# Reviewing a helical minibinder against a PhoH-like protein

The site on this PhoH-like protein posed a problem of mixed chemistry. Its helices presented a long stretch of leucine, isoleucine, methionine and phenylalanine, interrupted by polar side chains and bordered by charges. A binder had to cover the nonpolar surface without stranding groups that need water or a hydrogen-bonding partner. All structures and binding outcomes described here were computed rather than measured.

Target sequence, possibly one domain of the protein: MTQERIDLANKFVDLILPRLVTQHADAISTNLDGLRLMLNRTDDPRIRADLEASANKLEKFLQVDTQEALHKIMVEGFSKEFTVKELKELIHQEEMNIRVQAVASSMEAAIEKLLQ

Starting binder: SFIAAVEEFFRLFADILIDIFEPVINSSDDDDDRELLRRMLASYNDALDEFMDQIRGISRRRRR

This is the structural model for those sequences.
Amino acid sequence: MTQERIDLANKFVDLILPRLVTQHADAISTNLDGLRLMLNRTDDPRIRADLEASANKLEKFLQVDTQEALHKIMVEGFSKEFTVKELKELIHQEEMNIRVQAVASSMEAAIEKLLQ
Amino acid sequence: SFIAAVEEFFRLFADILIDIFEPVINSSDDDDDRELLRRMLASYNDALDEFMDQIRGISRRRRR
């Protein structure tokens, strides 16, 4: 396969994957916080040991570089399934989506400030 | 396809979360804590489904 398809797939995945990895890590972190709240309220030593083991496992999964593994899978997939033209279009559309989201976020912050 | 590989990757995390949460959900004496843990697990699965929908939506765009 061409190096251009691989380079474009890398660029596209670099645009989309960090947000999705962050959302995933946040979901796991929220679950970890919940387990720790239960630890503070649980007196049974066996349940506490299970909760601590579970929290440690989640902490280790938060530290796993999920971005690197997913990056490889997605780059290979997009470089094989999409043409150069399609990848360029996907990149353009995602760059526009990012700009639209930045404007939307600025509008939400301004509206929140007005409603205070 | 690579979409299946991505989904399988995230399903491993979902399975681990279930294995972590089910024992403490089943053994908890506090109904509020059990419900919180169930809602947290459900929320993670909803986030995973949304993530996979975004990836599937990208794949479908060239057919529109």
């Amino acid at each position: 396969m061409t190096q251009e398809r691989i380079d474009l797939a890398n660029k596209f995945v670099d645009l989309i994957l960090p947000r999705l990895v962050t959302q995933h890590a946040d979901a796991i972190s929220t679950n970890l916080d919940g387990l720790r709240l239960m630890l503070n309220r649980t007196d049974d030593p066996r349940i506490r040991a299970d909760l601590e083991a579970s929290a440690n496992k989640l902490e280790k999964f938060l530290q796993v570089d999920t971005q690197e593994a997913l990056h490889k899978i997605m780059v290979e997939g997009f470089s094989k399934e999409f043409t150069v033209k399609e990848l360029k279009e996907l990149i353009h559309q995602e760059e526009m989506n990012i700009r639209v989201q930045a404007v939307a976020s600025s509008m939400e912050a301004a509206i929140e400030k007005l409603l205070q | 396809s690579f979409i299946a590989a991505v989904e399988e990757f995230f399903r491993l995390f979902a399975d681990i979360l279930i294995d972590i949460f089910e024992p403490v959900i089943n053994s908890s004496d506090d109904d509020d804590d059990r419900e919180l843990l169930r809602r947290m697990l459900a929320s993670y699965n909803d986030a995973l489904d949304e993530f996979m929908d975004q990836i599937r939506g990208i794949s479908r765009r060239r057919r529109r």

The starting design was a 64-residue minibinder with two helices joined by an acidic loop. Its first helix laid mostly hydrophobic side chains along the target, while its second offered both nonpolar and polar contacts. Each candidate was made from the current lead, the best design up to that point, and compared with it. All mutations were in the binder.

## 1. S28F

S28F was predicted to bind far more tightly than the starting design. Ser28, in the binder's loop, had made no lasting contact, whereas Phe28 nestled against the target's Met38, Thr42, Ile47 and Leu51. The ring probably buried a largely nonpolar patch that serine had left uncovered. Nearby, binder Met40 traded target Asn31 for Met38, and farther away binder Gln54 gained a hydrogen bond to target Gln23. This candidate became the current lead.

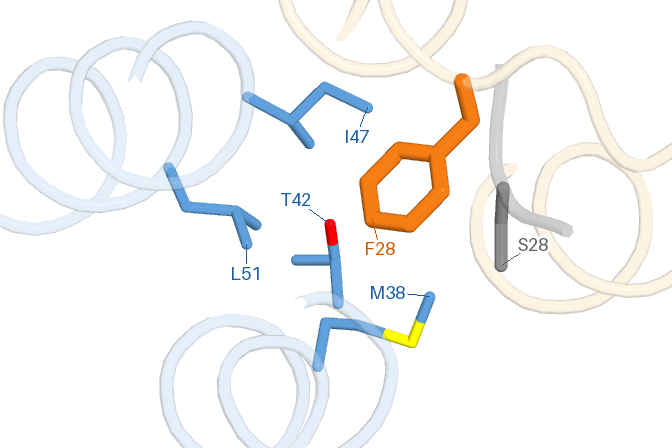
S28F beside target Met38, Thr42, Ile47 and Leu51, with the old side chain in gray, the new one in orange and target residues in blue. In every panel, a dashed line is a polar contact in that particular model; only those that persist from model to model count as bonds in the text.

## 2. R62K

R62K roughly matched the current lead in predicted binding. Arg62, near the end of the second helix, had hydrogen-bonded to the backbone of target Glu81 and rested against Glu81, Phe82 and Glu86. Lysine, also long and positive, kept the hydrogen bond and the contacts with Phe82 and Glu86, which may explain the tie. Arginine stayed.

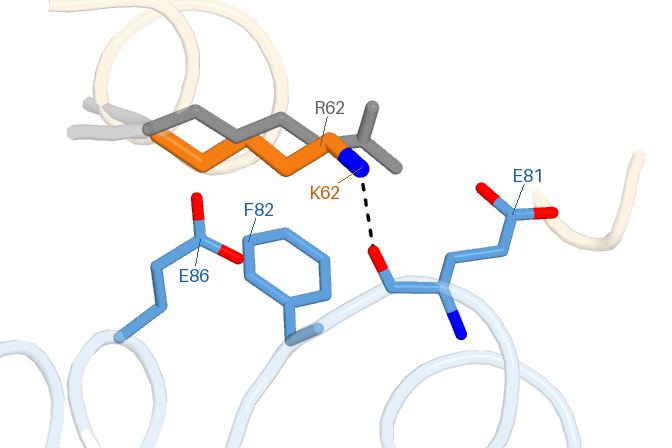
R62K with target Glu81, Phe82 and Glu86.

## 3. F28L

F28L produced far looser predicted binding than the current lead. Where phenylalanine had spanned the target's Met38, Thr42, Ile47 and Leu51, leucine only grazed Ile47. Being hydrophobic was apparently not enough at this loop position: the patch seemed to need the ring's reach and broad face. Phe28 was retained.

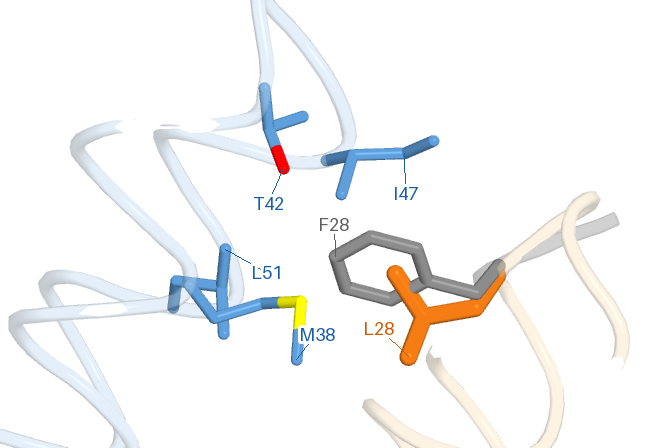
F28L with target Met38, Thr42, Ile47 and Leu51.

## 4. S27M

The predicted effect of S27M was weaker binding. Ser27, at the end of the first helix, had hydrogen-bonded to target Asp50. Methionine lay against target Arg46 and Ile47 instead, and the distant bond from binder Arg62 to the Glu81 backbone also disappeared. The new packing probably did not repay the loss of a hydroxyl that suited the carboxylate, and the mutation was dropped.

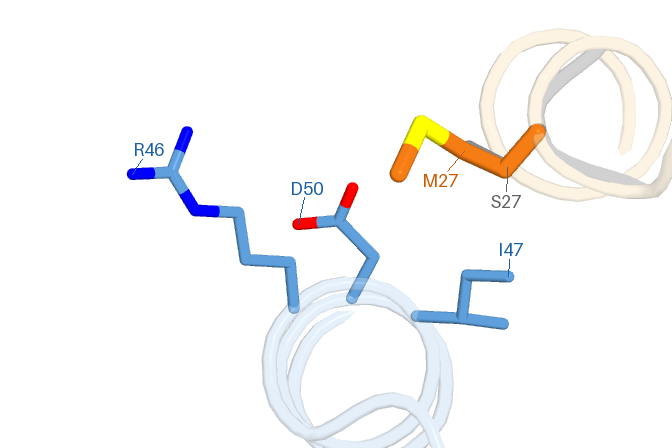
S27M with target Arg46, Ile47 and Asp50.

## 5. R61N

With R61N, the binder was expected to be an essentially unchanged partner for the target. Arg61, late in the second helix, had only brushed target Leu90 and Gln93, and the shorter asparagine made no persistent contact. Binder Arg62 also lost its packing against target Glu86. These peripheral contacts seemed to contribute little, and the current lead stood.

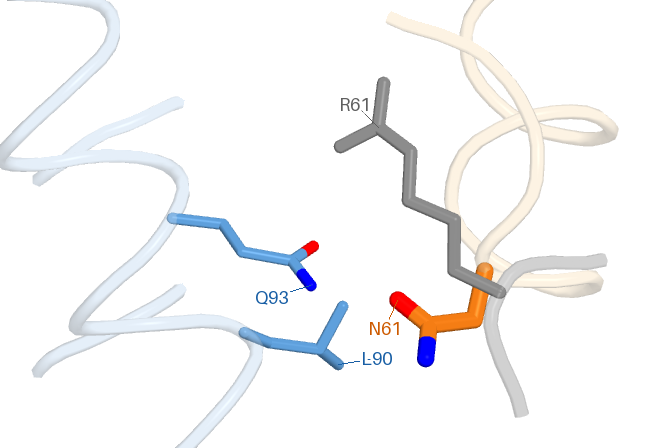
R61N with target Leu90 and Gln93.

## 6. L17M

L17M was predicted to bind more tightly than the current lead. At this first-helix position, leucine and methionine both touched target Leu58 and Phe61, so the direct partners did not explain the gain. The flexible, unbranched methionine may have let the surroundings settle differently. Binder Met40 gained a backbone hydrogen bond to target Asn31 and packing against Asn31 and Leu35, although other contacts lapsed, including binder Phe28 with target Thr42. L17M joined S28F in the current lead.

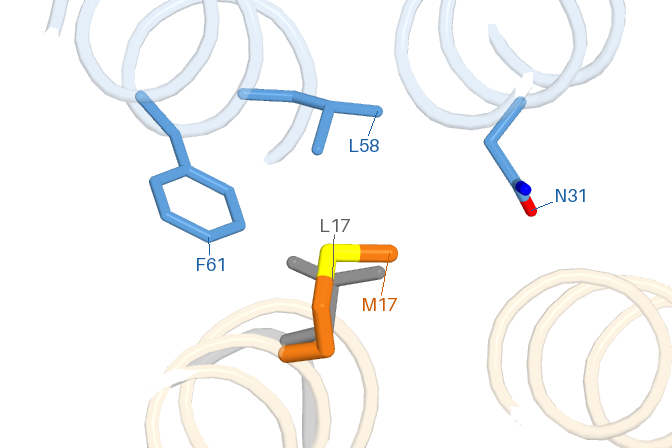
L17M with target Asn31, Leu58 and Phe61.

## 7. D29I

D29I fell far short of the current lead in predicted binding. Neither side chain at this loop position held a contact with the target, yet the binder's pose shifted. Binder Phe9 left target Thr66 and Ala69, and binder Phe2 lost its backbone hydrogen bond to Glu81. New contacts, including a salt bridge from binder Glu50 to target Arg19, did not compensate. Aspartate may have supported the loop's shape beside Phe28, though the contacts could not establish that. Asp29 was kept.

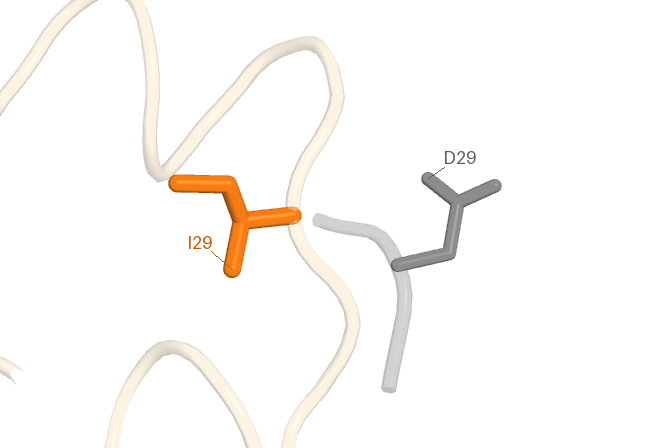
D29I, with the old binder laid onto the new pose and no target residue close enough to be drawn.

## 8. R63L

R63L gave predicted binding about equivalent to the current lead's. Neither arginine nor leucine engaged the target from this position near the binder's C-terminus, so the change in chemistry presumably went unfelt. A new hydrogen bond from binder Gln54 to target Arg19 brought no evident benefit, and the mutation was not adopted.

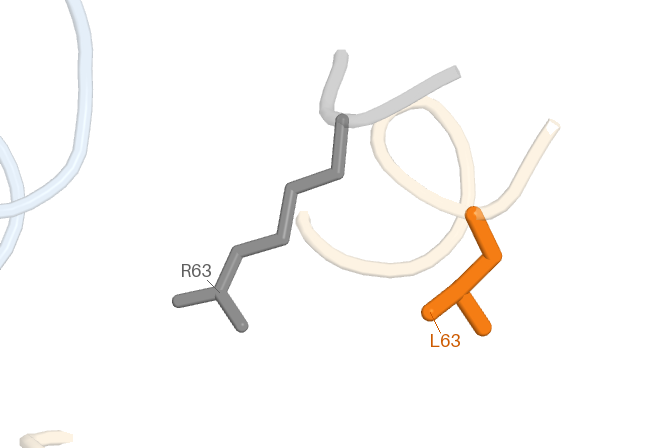
R63L, with the old binder laid onto the new pose and no target residue near enough to show.

## 9. Y44P

The expected effect of Y44P was much weaker binding. Tyr44, in the middle of the second helix, had hydrogen-bonded to target His24 and packed against His24 and Ile28. The proline candidate could not be placed on the target with confidence, so its contacts were unknown. Proline lacks tyrosine's aromatic ring and hydroxyl and also tends to break helices, and any of these could have mattered. Tyr44 stayed.

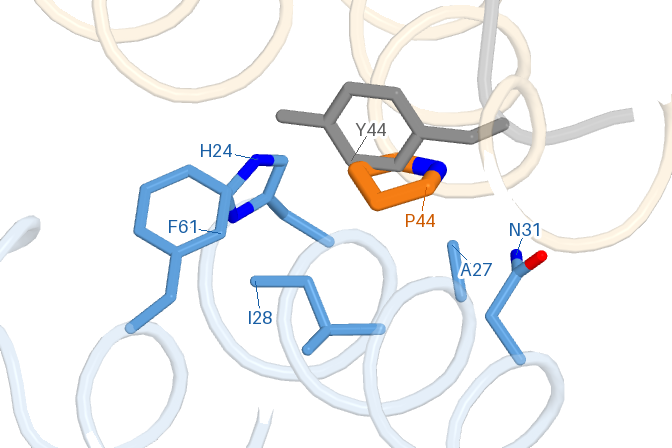
Y44P, laid onto the earlier design's pose, with target His24, Ala27, Ile28, Asn31 and Phe61.

## 10. R62K

R62K, now on the background containing Met17, was predicted to leave the binder about as tight a partner as before. In this comparison, arginine and lysine each contacted only target Phe82. The aliphatic stem of either side chain could plausibly serve that ring, and the current lead was unchanged.

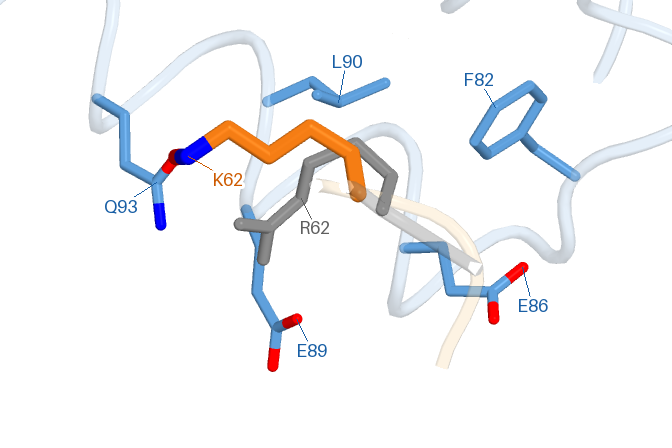
R62K with target Phe82, Glu86, Glu89, Leu90 and Gln93.

## 11. Y44R

Y44R was predicted to bind far more loosely than the current lead. As with proline, no reliable pose emerged to show what replaced tyrosine's contacts with target His24 and Ile28. Arginine is comfortable in helices, so helix breaking could not readily explain both results. The simpler inference was that this site needed tyrosine's neutral ring, its hydroxyl, or both. Tyrosine was again retained.

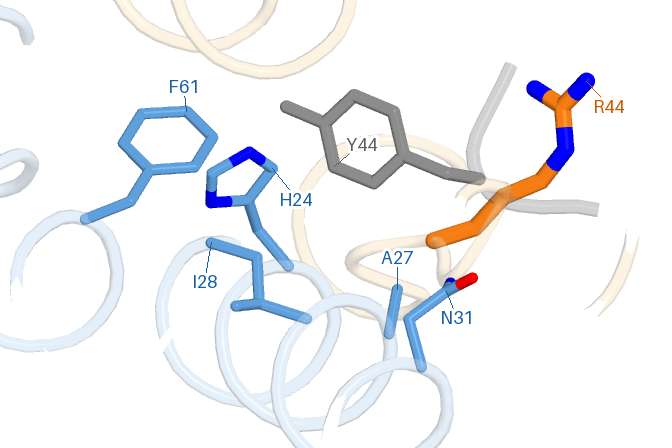
Y44R, laid onto the earlier design's pose, with target His24, Ala27, Ile28, Asn31 and Phe61.

## 12. V24L

V24L stood about level with the current lead in predicted binding. Val24, in the first helix, had touched target Asp50, Leu51 and Ser54, and leucine kept Asp50 and Leu51. Binder Ile20 lost its backbone hydrogen bond to Ser54 and its contact with target Leu58, while binder Phe21 moved from target Leu35 to Leu58. The extra bulk seemed to rearrange the packing without improving it, so valine remained.

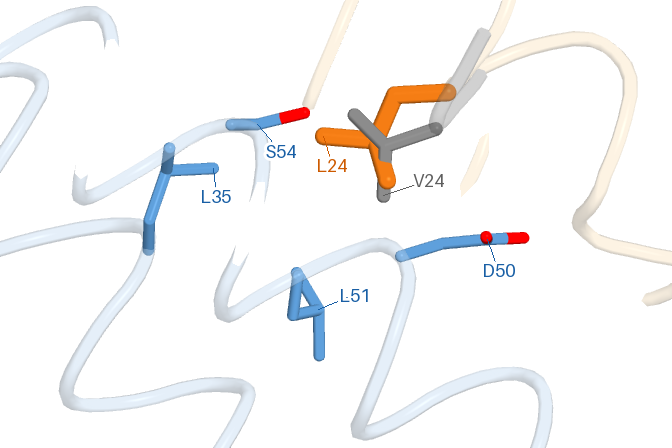
V24L with target Leu35, Asp50, Leu51 and Ser54.

## 13. R62Y

R62Y produced much the same computed binding as the current lead. Tyrosine kept arginine's contact with target Phe82, added Glu86 and Leu90, and hydrogen-bonded to Glu89. Elsewhere, contacts were both gained and lost, with binder Phe9 leaving target Thr66 and binder Phe51 leaving Leu70. Richer contacts at this edge may have been offset, or may simply have been worth little. The mutation was not carried forward.

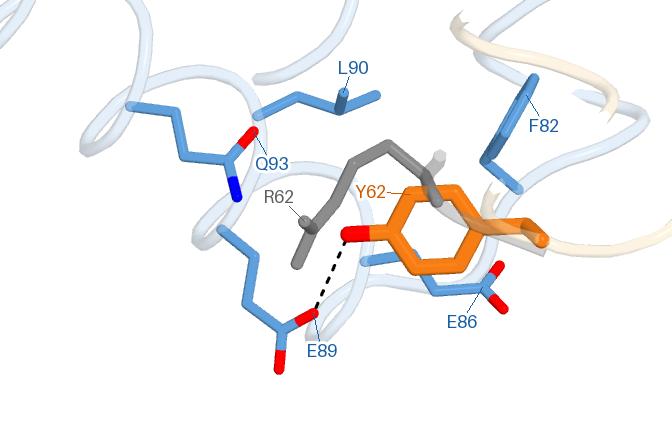
R62Y with target Phe82, Glu86, Glu89, Leu90 and Gln93.

## 14. F51I

The predicted effect of F51I was stronger binding. Phe51, in the second helix, had lain against target Leu20 and Leu70. Isoleucine kept Leu20 and exchanged Leu70 for Gln23 and His24. The first helix also gained contacts: binder Phe10 with target His24, Phe13 with Val64, and Met17 with Asn31. The smaller side chain may have allowed both helices to seat more closely. F51I was added to the current lead.

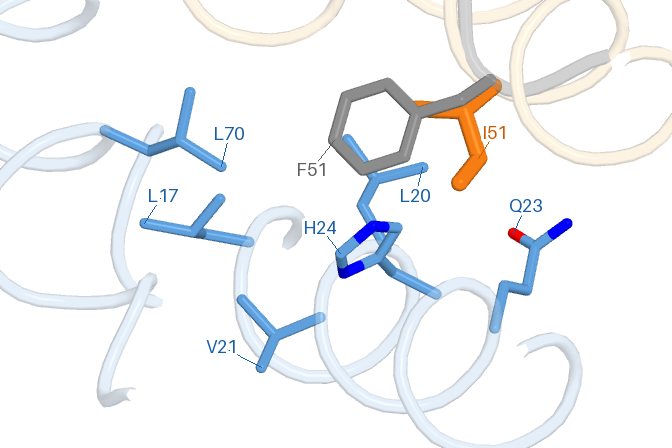
F51I with target Leu17, Leu20, Val21, Gln23, His24 and Leu70.

## 15. F21L

With F21L, the target was expected to find the binder neither a tighter nor a looser partner. Phe21, in the first helix, had touched target Asn31 and Leu35, while leucine touched only Leu35. That nonpolar contact was perhaps the useful one, and it did not seem to require a ring. With no clear gain, phenylalanine stayed.

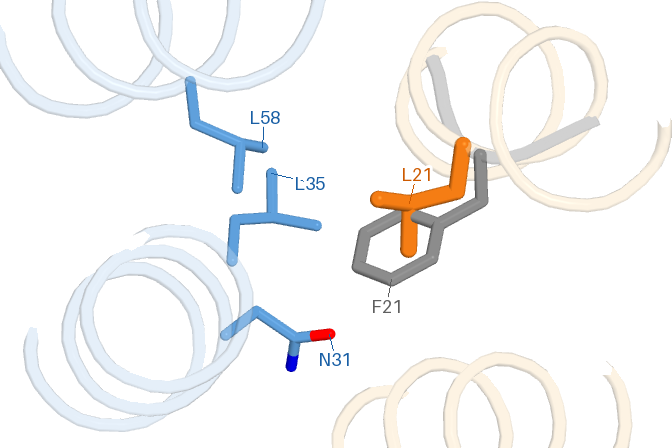
F21L with target Asn31, Leu35 and Leu58.

## 16. R62K

R62K, on the background containing Ile51, was predicted to be about indistinguishable from the current lead. Both side chains hydrogen-bonded to the backbone of target Glu81 and rested against Phe82 and Glu86. Lysine again appeared to do arginine's job, and Arg62 was kept.

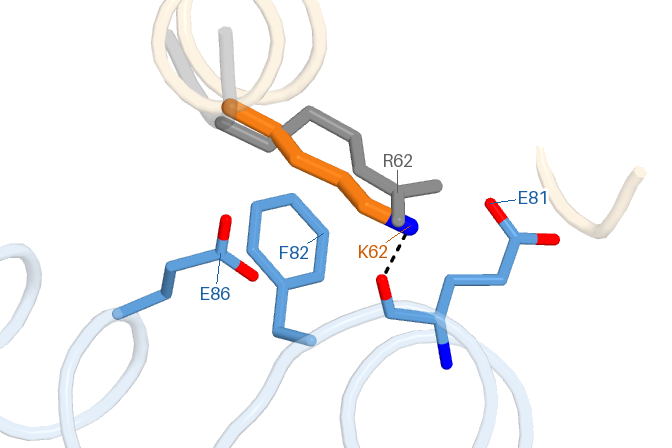
R62K with target Glu81, Phe82 and Glu86.

## What the predictions favored

The best design overall was candidate 14, carrying S28F+L17M+F51I. It was predicted to bind far better than the starting design, with a confidently modelled interface.

Final binder: SFIAAVEEFFRLFADIMIDIFEPVINSFDDDDDRELLRRMLASYNDALDEIMDQIRGISRRRRR

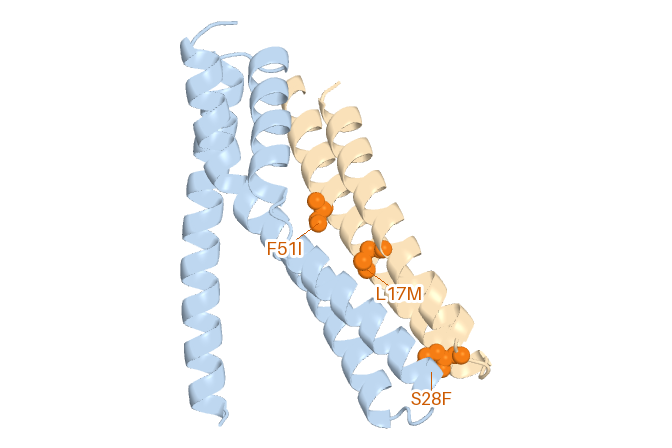
The whole final complex, with the target in pale blue, the binder in pale orange and side chains that differ from the start as orange spheres.

The predictions favored a long hydrophobic face on the binder's first helix. Phe2, Val6, Phe9, Phe10, Phe13, Ile16 and Ile20 covered a track running from target Phe78 past Leu70 and Phe61 to Leu58. From the second helix, Ile55 met target Leu20 and Met74, Ile58 met Phe12, Phe78 and Leu90, and Asp33 formed a salt bridge with Arg41. None of these binder positions was varied, so their importance rested on modelled contacts alone.

Among the tested positions, the predictions favored a large aromatic at 28 for the target's Met38, Ile47 and Leu51, a flexible methionine at 17 against Leu58 and Phe61, and a compact isoleucine at 51 beside Leu20. They also favored tyrosine at 44 for target His24, a small hydrogen-bond donor at 27 for target Asp50, and aspartate at 29 in the loop. Positions 21 and 24 accepted leucine, and positions 61 to 63 tolerated every replacement tried without benefiting from any.

The changes to avoid, by these predictions, were shrinking the ring at 28, putting proline or arginine at 44, trading the hydroxyl at 27 for a long nonpolar chain, and placing isoleucine at 29, even though that position lay off the interface. The modelled target favored hydrophobic side chains sized to each patch, with polar partners preserved for its His24 and Asp50.